Nanobody design against Ruegeria elongation factor P

Target, elongation factor P from Ruegeria (possibly one domain of it): MLLQRLSLIAVSTLAPLASHATSALEVDEFTVNCVSELDGSTVTLARTAGTDKGHITTPTIEGEADIYPAGESMTYVLIKDETVVTFVMNYESLKYNMMVKSTTQTHDRGTCTQS

Starting nanobody, numbered sequentially along the chain: QVQLQESGGGLVQAGGSLRLSCAASGNIFFGSLMGWYRQAPGKEREFVASIRGVGVTFYADSVKGRFTISRDNAKNTVYLQMNSLKPEDTAVYYCAVDNLDPDDDSDDLRYWGQGTQVTVSS

Predicted starting complex, target first:
């Protein structure tokens, strides 16, 4: 029986929402929703429990990301085709910076919503 | 603040090799991009190569196969190994860091070094 993990975060810091019935082979996941201060677009992040893997969704690209925690920040790196997305969020301020590199490079920043 | 110090430039004959180094001071976030740009007299600054903390690299077409970028995250240092140098590689080479500090809300996250001259004679 799969379970559940209720992780709805309009903004999330470091506290994954544990659901009841966290039993064997359950996929724990929490979601962070972020809004660009540059154009109002959204970035959504999710982390898969038990791994250093997650998912990132941007306006132009989405996919599986590797997650690198460091001090008070968390970095998501998605490598897909010839594009690299690097997303860095601070746990306490809930601010982020993101860079998308392909043949060109774009930069985004904004604020994330906690649960 | 991030400060950058380039070294390793100089005069070299065509076909030769040179290795540039750039040490960054300050807090460099793991997700930050480090790279090299160059500017010849009377021309616009152009991209040469970049590398992320996870080791992903990008190169300008004009240097692919001849230049290799690498990075030592523990020392916050980026290197550019330049092989098979040509006179058209002559330029001032600038180190750059795009420091992805999530709490930095400035419009430009990029820091530049002072540059190091590379001169390739025929």
């Amino acid at each position: 029986m799969l379970l559940q993990r209720l992780s709805l975060i309009a903004v999330s810091t470091l506290a994954p929402l544990a659901s009841h019935a966290t039993s064997a082979l359950e996929v724990d996941e929490f979601t962070v929703n972020c809004v660009s201060e540059l154009d109002g677009s959204t970035v959504t992040l999710a982390r898969t429990a038990g791994t250093d893997k997650g998912h990132i969704t941007t306006p132009t690209i989405e996919g599986e990301a590797d997650i690198y925690p460091a001090g008070e920040s968390m970095t998501y790196v998605l490598i897909k085709d010839e594009t690299v997305v690097t997303f860095v969020m601070n746990y306490e301020s809930l601010k982020y910076n993101m860079m998308v590199k392909s043949t060109t490079q774009t930069h985004d920043r904004g604020t994330c919503t906690q649960s | 603040q991030v400060q950058l110090q380039e070294s390793g430039g100089g005069l070299v004959q065509a076909g030769g090799s040179l290795r540039l180094s750039c040490a960054a001071s300050g807090n460099i976030f793991f997700g930050s991009l480090m790279g090299w740009y160059r500017q010849a007299p009377g021309k616009e600054r152009e991209f040469v190569a970049s590398i992320r903390g996870v080791g992903v690299t990008f190169y300008a077409d004009s240097v692919k196969g001849r230049f290799t970028i690498s990075r030592d995250n523990a020392k916050n240092t980026v290197y550019l190994q330049m092989n098979s140098l040509k006179p058209e590689d002559t330029a001032v080479y600038y180190c750059a860091v795009d420091n992805l500090d999530p709490d930095d809300d400035s419009d430009d996250l990029r820091y530049w070094g002072q540059g190091t001259q590379v001169t390739v004679s025929s």

Every structure and binding effect described here is predicted by computation, not measured.

1. The first mutant combines p.Phe30Tyr, p.Asp98Leu and p.Leu100Thr. The binder's Phe30, in CDR1, rests against target Tyr68. In CDR3, Asp98 touches target Met99 and hydrogen-bonds to Gln105, while Leu100 lies across target Thr86, Val88, Asn97 and Met99. Compared with the starting design, these mutations produce looser predicted binding. The mutant cannot be placed reliably on the target. Losing a hydrogen bond and shortening a hydrophobic side chain are both plausible costs, but they cannot be separated. The starting sequence remains the working design.

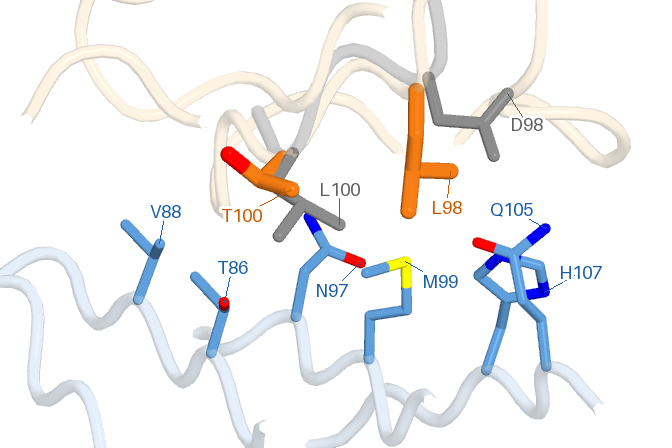
Binder mutations p.Leu100Thr and p.Asp98Leu near target Thr86, Val88, Asn97, Met99 and Gln105, with old side chains gray, new ones orange and target residues blue. The close-ups each come from a single predicted structure, whose polar contacts are dashed; the text goes by what most predictions agree on, which may be fewer bonds.

2. Next come p.Ser50Arg, p.Asp105Met and p.Leu109Gly. Ser50, in CDR2, has no lasting contact with the target. In CDR3, Asp105 grazes target Glu37 and Arg109, and Leu109 leans on target His107. Following these mutations, the binder is expected to bind less tightly. No dependable binding mode emerges. Glycine removes the side chain that meets His107 and adds flexibility, which may contribute. The working design is unchanged.

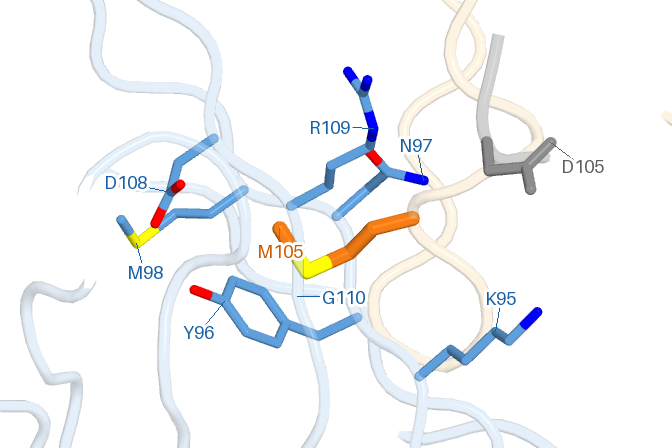
Binder mutation p.Asp105Met, laid onto the earlier design's pose, near target Lys95, Asn97 and Arg109.

3. This mutant carries p.Phe58Ile, p.Asp101Gln and p.Pro102Ile. Phe58, in CDR2, contacts target Val84 and Lys101. In CDR3, Asp101 has a backbone hydrogen bond with target Asn97, and Pro102 nestles among target Val88, Met89, Asn90 and Tyr96. Swapping in these residues leaves a weaker predicted binder, and its position on the target is uncertain. Proline restricts the backbone, so replacing it could unsettle the loop, though the other mutations may matter as much. None is kept.

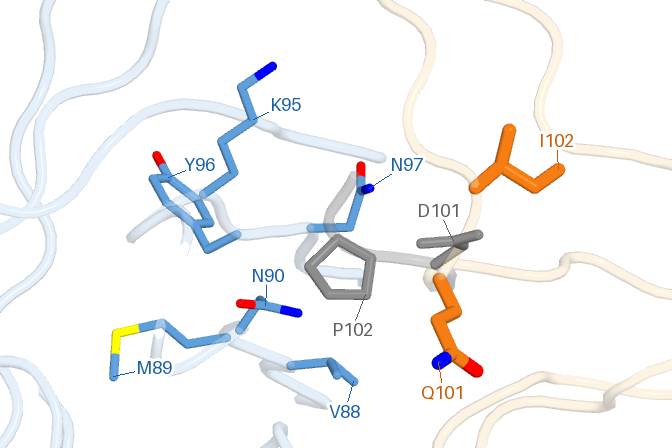
Binder mutations p.Pro102Ile and p.Asp101Gln, laid onto the earlier design's pose, near target Val88, Asn90, Tyr96 and Asn97.

4. The mutations p.Asp101Ser, p.Pro102Leu and p.Asp107Phe all fall in CDR3. Asp101 and Pro102 make the contacts just described, and Asp107 forms a salt bridge with target Arg109. This mutant's computed affinity is seemingly lower than the working design's. Again, no clear complex is obtained. Phenylalanine cannot form that salt bridge and the proline is gone, so either loss could be responsible. The working design stands.

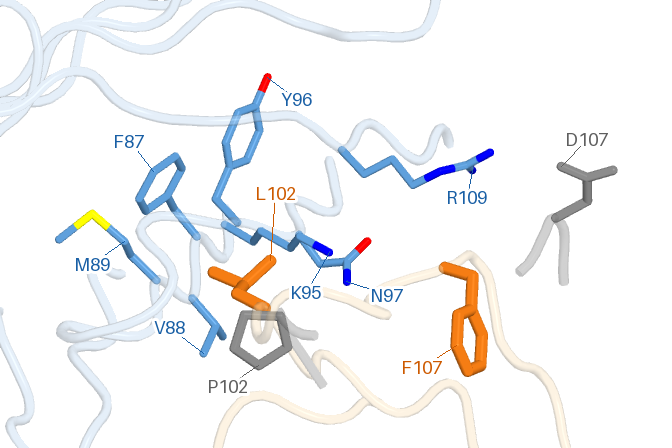
Binder mutations p.Pro102Leu and p.Asp107Phe, laid onto the earlier design's pose, near target Val88, Tyr96 and Arg109.

5. Here p.Asp105Leu is made alone, at the CDR3 residue that only brushes target Glu37 and Arg109. On a quick look at the prediction, it seems to hurt binding. The mutant has no well-defined placement, and such faint original contacts do not explain the result. Aspartate may help shape the loop or suit this exposed, charged neighborhood better than leucine does. Asp105 stays.

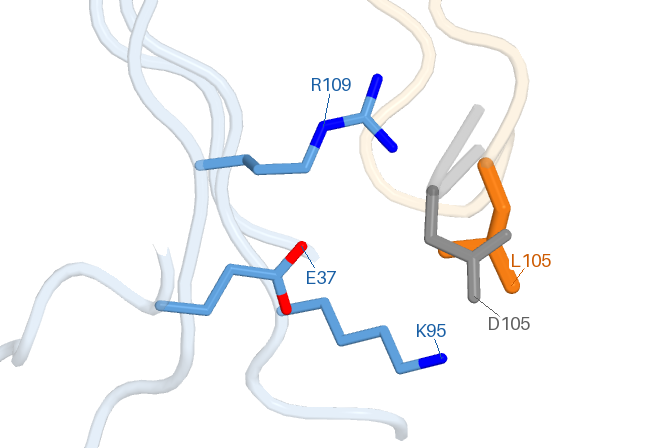
Binder mutation p.Asp105Leu near target Glu37, Lys95 and Arg109.

6. Now p.Leu100Ala is paired with p.Asp105Tyr. Leu100 covers target Thr86, Val88, Asn97 and Met99, while Asp105 sits at the margin of the interface. The binder bearing both is predicted to underperform the working design. Its binding mode is unresolved. Alanine probably leaves much of leucine's patch uncovered, but replacing Asp105 can be costly by itself, so the blame is unclear. Both mutations are dropped.

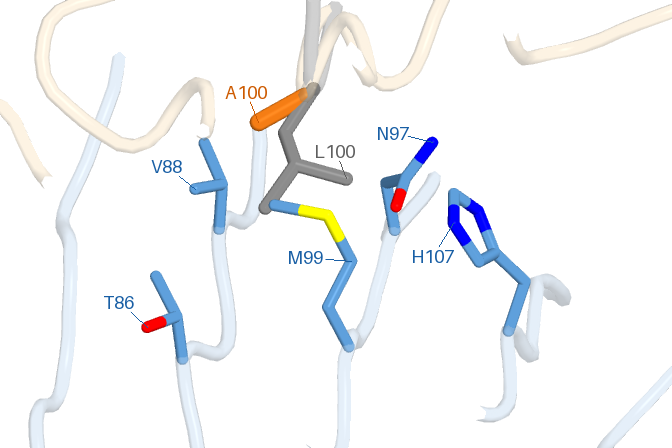
Binder mutation p.Leu100Ala near target Thr86, Val88, Asn97 and Met99.

7. The mutation p.Asp103Asn replaces a CDR3 carboxylate with an amide. Asp103 lies against target Asn90 and hydrogen-bonds to both Asn90 and Ser93. Compared with the working design, this mutation produces much tighter predicted binding. Asn103 still touches Asn90 but keeps only the bond to Ser93. Elsewhere, binder Arg52 shifts its packing from target Val84 to Thr86, and Val56 gains target Tyr68, while Phe58 leaves target Lys101 and Leu100 leaves Met99. These contacts do not account for so large a gain. Possibly a neutral amide is cheaper to strip of water, or eases repulsion within this aspartate-rich loop. This mutant becomes the working design.

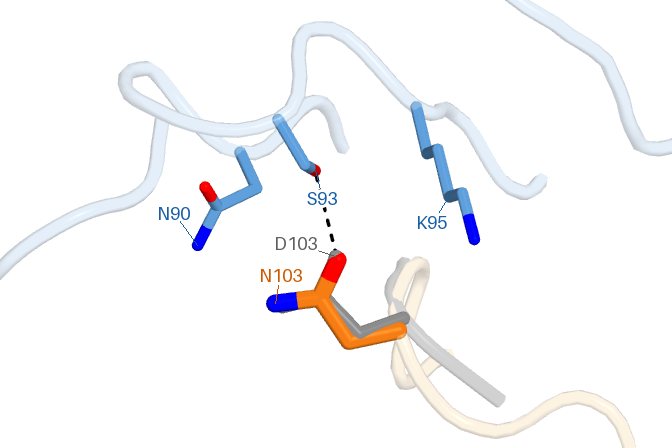
Binder mutation p.Asp103Asn near target Asn90, Ser93 and Lys95.

8. This mutant combines p.Phe30Ile, p.Asn103Asp and p.Asp105Glu. In the working design, Phe30 touches target Ala70, Asn103 meets target Asn90 and Ser93, and Asp105 has a backbone hydrogen bond with target Arg109. Following these mutations, the binder is expected to hold the target less tightly. Ile30 finds no stable partner, Asp103 regains the hydrogen bond to Asn90, and Glu105 forms a salt bridge with target Lys95. Restoring the charge at 103 is the likeliest cost, given mutant 7, and the added polar contacts evidently do not compensate. The working design is retained.

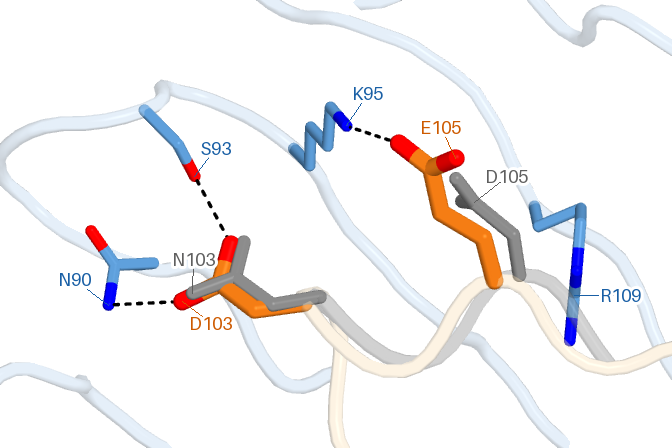
Binder mutations p.Asn103Asp and p.Asp105Glu near target Asn90, Ser93, Lys95 and Arg109.

9. Next are p.Val56Leu in CDR2 and p.Ser106Glu in CDR3. Val56 sits against target Tyr68, and Ser106 has a backbone hydrogen bond with target Arg109. Swapping in this pair is predicted to leave a weaker binder. Leu56 contacts target Val77 in place of Tyr68, and Glu106 keeps the backbone bond without gaining a salt bridge. The lost aromatic contact, or extra charge on an already acidic loop, may be the cost. Neither mutation is carried forward.

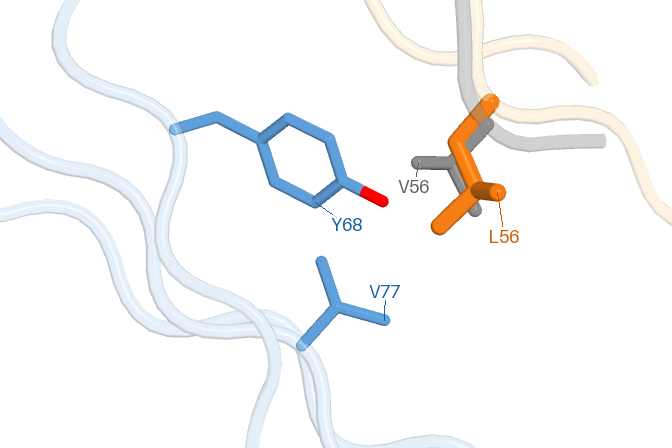
Binder mutation p.Val56Leu near target Tyr68 and Val77.

10. The mutations p.Val54Leu and p.Ser106Tyr both enlarge a side chain. Val54, in CDR2, touches target Tyr68, and Ser106 makes its backbone bond with target Arg109. Seemingly, this mutant's predicted affinity is far below the working design's. No trustworthy arrangement of the complex is found. Crowding at either site is possible, but there are no contacts to confirm it. Both original residues stay.

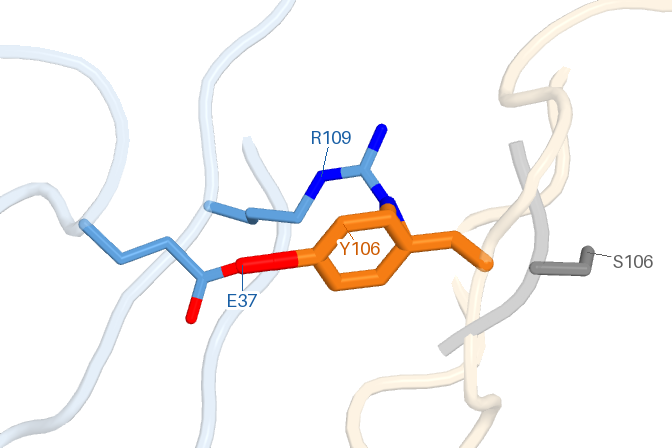
Binder mutation p.Ser106Tyr near target Glu37 and Arg109.

11. Here p.Leu100Ile accompanies p.Asp101Gln in CDR3. Leu100 now rests on target Thr86, Val88 and Asn97, which Asp101 only skims. At a glance, the pair seems to hurt modelled binding badly. The mutant does not settle reliably on the target. Isoleucine matches leucine in size but branches closer to the backbone, so shape may matter, although Gln101 could also be responsible. The pair is discarded.

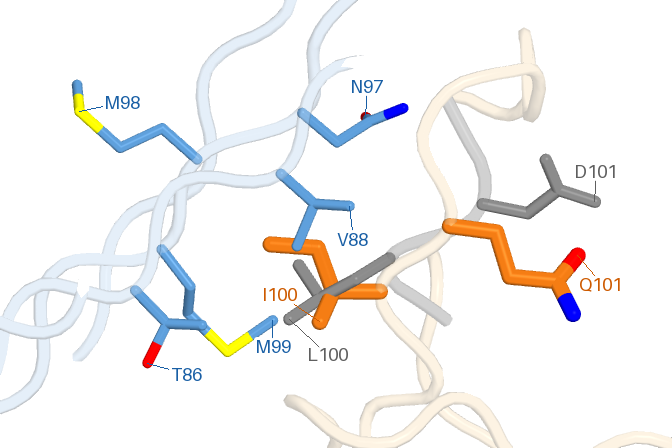
Binder mutations p.Leu100Ile and p.Asp101Gln near target Thr86, Val88 and Asn97.

12. The single mutation p.Leu100Val alters the same CDR3 contact with target Thr86, Val88 and Asn97. The binder bearing it is predicted to underperform the working design by a wide margin. Its placement is again uncertain, and this time position 100 alone is responsible. The target's strands probably need leucine's particular reach and branching, which would also fit the mutants containing threonine, alanine and isoleucine. Leu100 is kept.

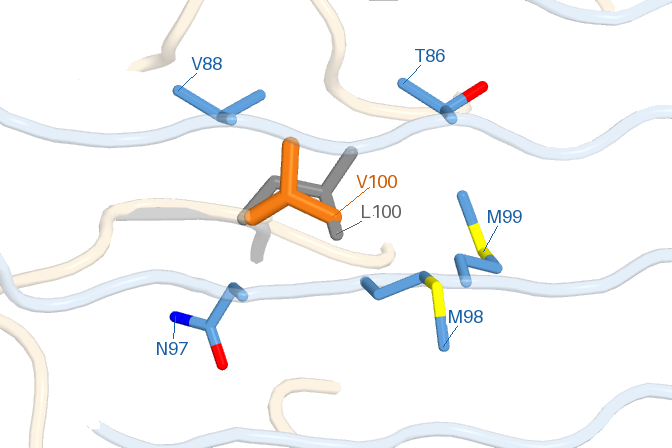
Binder mutation p.Leu100Val near target Thr86, Val88, Asn97 and Met99.

13. This mutant changes each CDR, with p.Phe30Ile, p.Arg52Leu and p.Leu109Tyr. Phe30 touches target Ala70, Arg52 contacts and hydrogen-bonds to target Thr86, and Leu109 lies against target His107. Compared with the working design, the set produces far tighter predicted binding. Ile30 meets target Tyr68, Leu52 meets Val84, and Tyr109 stays on His107. Binder Gly31 gains a backbone hydrogen bond with target Thr86, Leu33 reaches Lys101, and Val56 moves from Tyr68 to Ile79, while binder Phe47 and Asp98 lose contacts. Removing arginine from a largely hydrophobic patch near target Lys101 is a reasonable explanation, but no mutation is isolated. All three enter the working design.

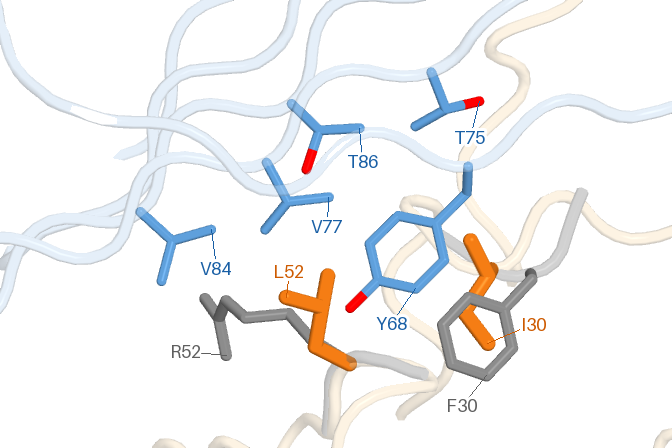
Binder mutations p.Arg52Leu and p.Phe30Ile, with the old binder laid onto the new pose, near target Tyr68, Val84 and Thr86.

14. The mutation p.Leu52Trp enlarges the CDR2 residue that touches target Val84. Following it, the binder is expected to bind less tightly. Trp52 spreads over target Val84, Thr86, Met99 and Lys101, and binder Asp98 and Leu100 gain contact with Met99. However, hydrogen bonds are lost between binder Gly31 and target Thr86, binder Asp105 and target Arg109, and binder Arg110 and target Gln105. The bulky indole may shift the binder enough to outweigh its broader packing. The working design keeps Leu52.

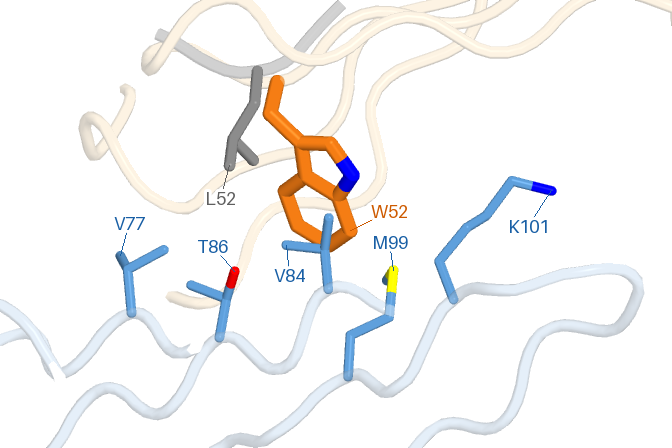
Binder mutation p.Leu52Trp near target Val84, Thr86, Met99 and Lys101.

15. Now p.Leu33Ile is combined with p.Pro102Val. Leu33, in CDR1, contacts target Met99 and Lys101, and Pro102 fits among target Val88, Met89, Asn90, Lys95 and Tyr96. Swapping in these residues leaves a much weaker predicted binder. Ile33 loses Lys101, Val102 gives up Val88 and Met89 while gaining Asn97, and neighboring Asn103 loses target Asn90 and Ser93. This suggests that proline holds the loop in register, although Ile33 may share the blame. Neither is adopted.

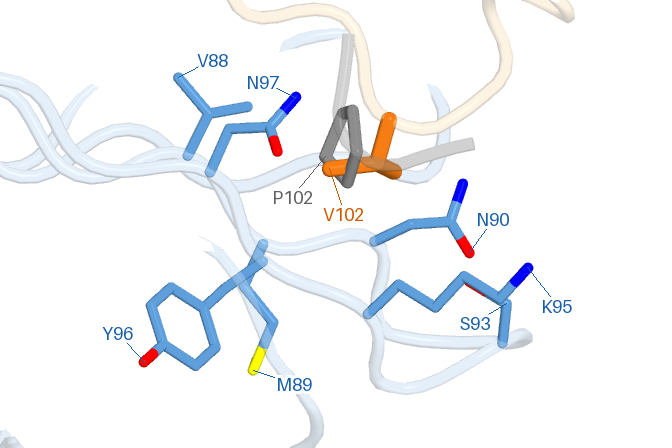
Binder mutation p.Pro102Val near target Val88, Met89, Asn90, Ser93 and Tyr96.

16. This mutant carries p.Leu33Arg and p.Tyr109Phe. Leu33 lies against target Met99 and Lys101, and Tyr109 against target His107. Its computed affinity is seemingly much lower than the working design's. Arg33 hydrogen-bonds to target Gln105, but loses Met99 and brings positive charge close to Lys101. Phe109 touches target His107 and Arg109. Binder Gly31 loses its bond to target Thr86, and Val56 and Phe58 leave target Val84. Charge repulsion is a likely cause, though the missing tyrosine hydroxyl may contribute. The working design is unchanged.

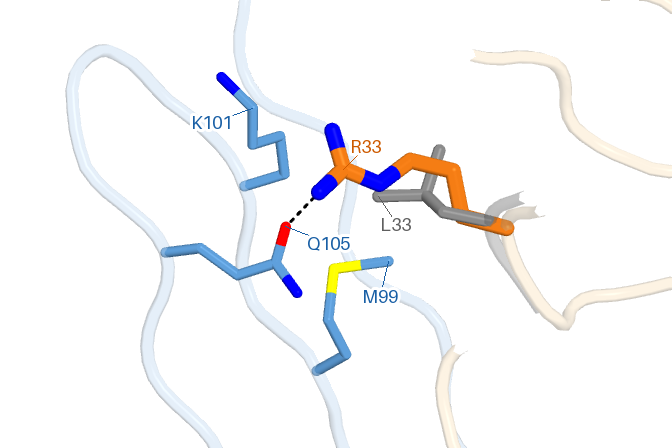
Binder mutation p.Leu33Arg near target Met99, Lys101 and Gln105.

17. Here p.Phe29Pro in CDR1 joins p.Leu52Phe in CDR2. Phe29 touches target Val88, and Leu52 touches target Val84. On a quick reading of the prediction, the pair seems to help binding. Pro29 keeps Val88, and Phe52 spans target Val84, Thr86, Met99 and Lys101. Binder Ile30, Val54 and Asp98 gain target Thr75, Val77 and Met99, respectively, although Phe58 leaves Val84, Asn103 leaves Asn90, and Asp105 loses a salt bridge with Lys95. Phenylalanine covers the same patch as tryptophan while Gly31 keeps its bond, perhaps because the ring is smaller. Proline may also stiffen CDR1, so the credit cannot be divided. Both mutations are kept.

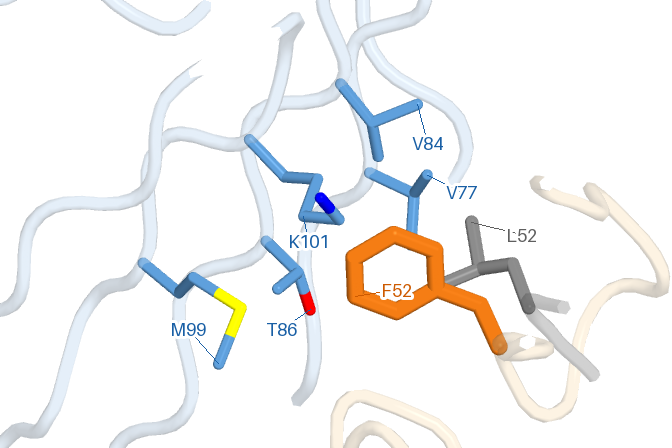
Binder mutation p.Leu52Phe near target Val84, Thr86, Met99 and Lys101.

Mutant 17 is the best design overall, with a confidently modelled interface and far stronger predicted binding than the start. It carries p.Phe29Pro, p.Phe30Ile, p.Arg52Phe, p.Asp103Asn and p.Leu109Tyr.

Final sequence: QVQLQESGGGLVQAGGSLRLSCAASGNIPIGSLMGWYRQAPGKEREFVASIFGVGVTFYADSVKGRFTISRDNAKNTVYLQMNSLKPEDTAVYYCAVDNLDPNDDSDDYRYWGQGTQVTVSS

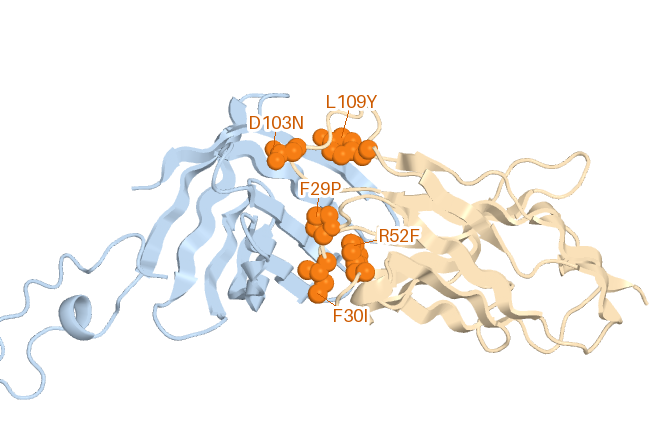
The whole final complex, with the target pale blue, the binder pale orange and the side chains that differ from the start as orange spheres.

The predictions favor a binder that covers the target's strands with well-fitted hydrophobic side chains. In CDR3, they favor leucine at 100 over target Thr86, Val88, Asn97 and Met99, proline at 102 beside target Val88 and Tyr96, and neutral asparagine at 103 facing target Ser93. Backbone hydrogen bonds from binder positions 100 and 101 to target Asn97, 106 to Arg109 and 31 to Thr86 complete this core.

Around it, the favored design places Leu33 and Phe52 against target Met99 and Lys101, and Ile30, Val54 and Val56 along target Tyr68, Thr75, Val77 and Ile79. Pro29 meets target Val88, Asp98 bonds to Gln105, and Tyr109 meets His107 and Arg109. These preferences are less certain because they come from combined mutations.

The predictions argue against shorter or beta-branched residues at 100, aspartate at 103, leucine at 105 and tryptophan at 52. More tentatively, they discourage replacing Pro102 or placing positive charge near target Lys101. Added contacts are not enough when they come at the expense of the existing fit.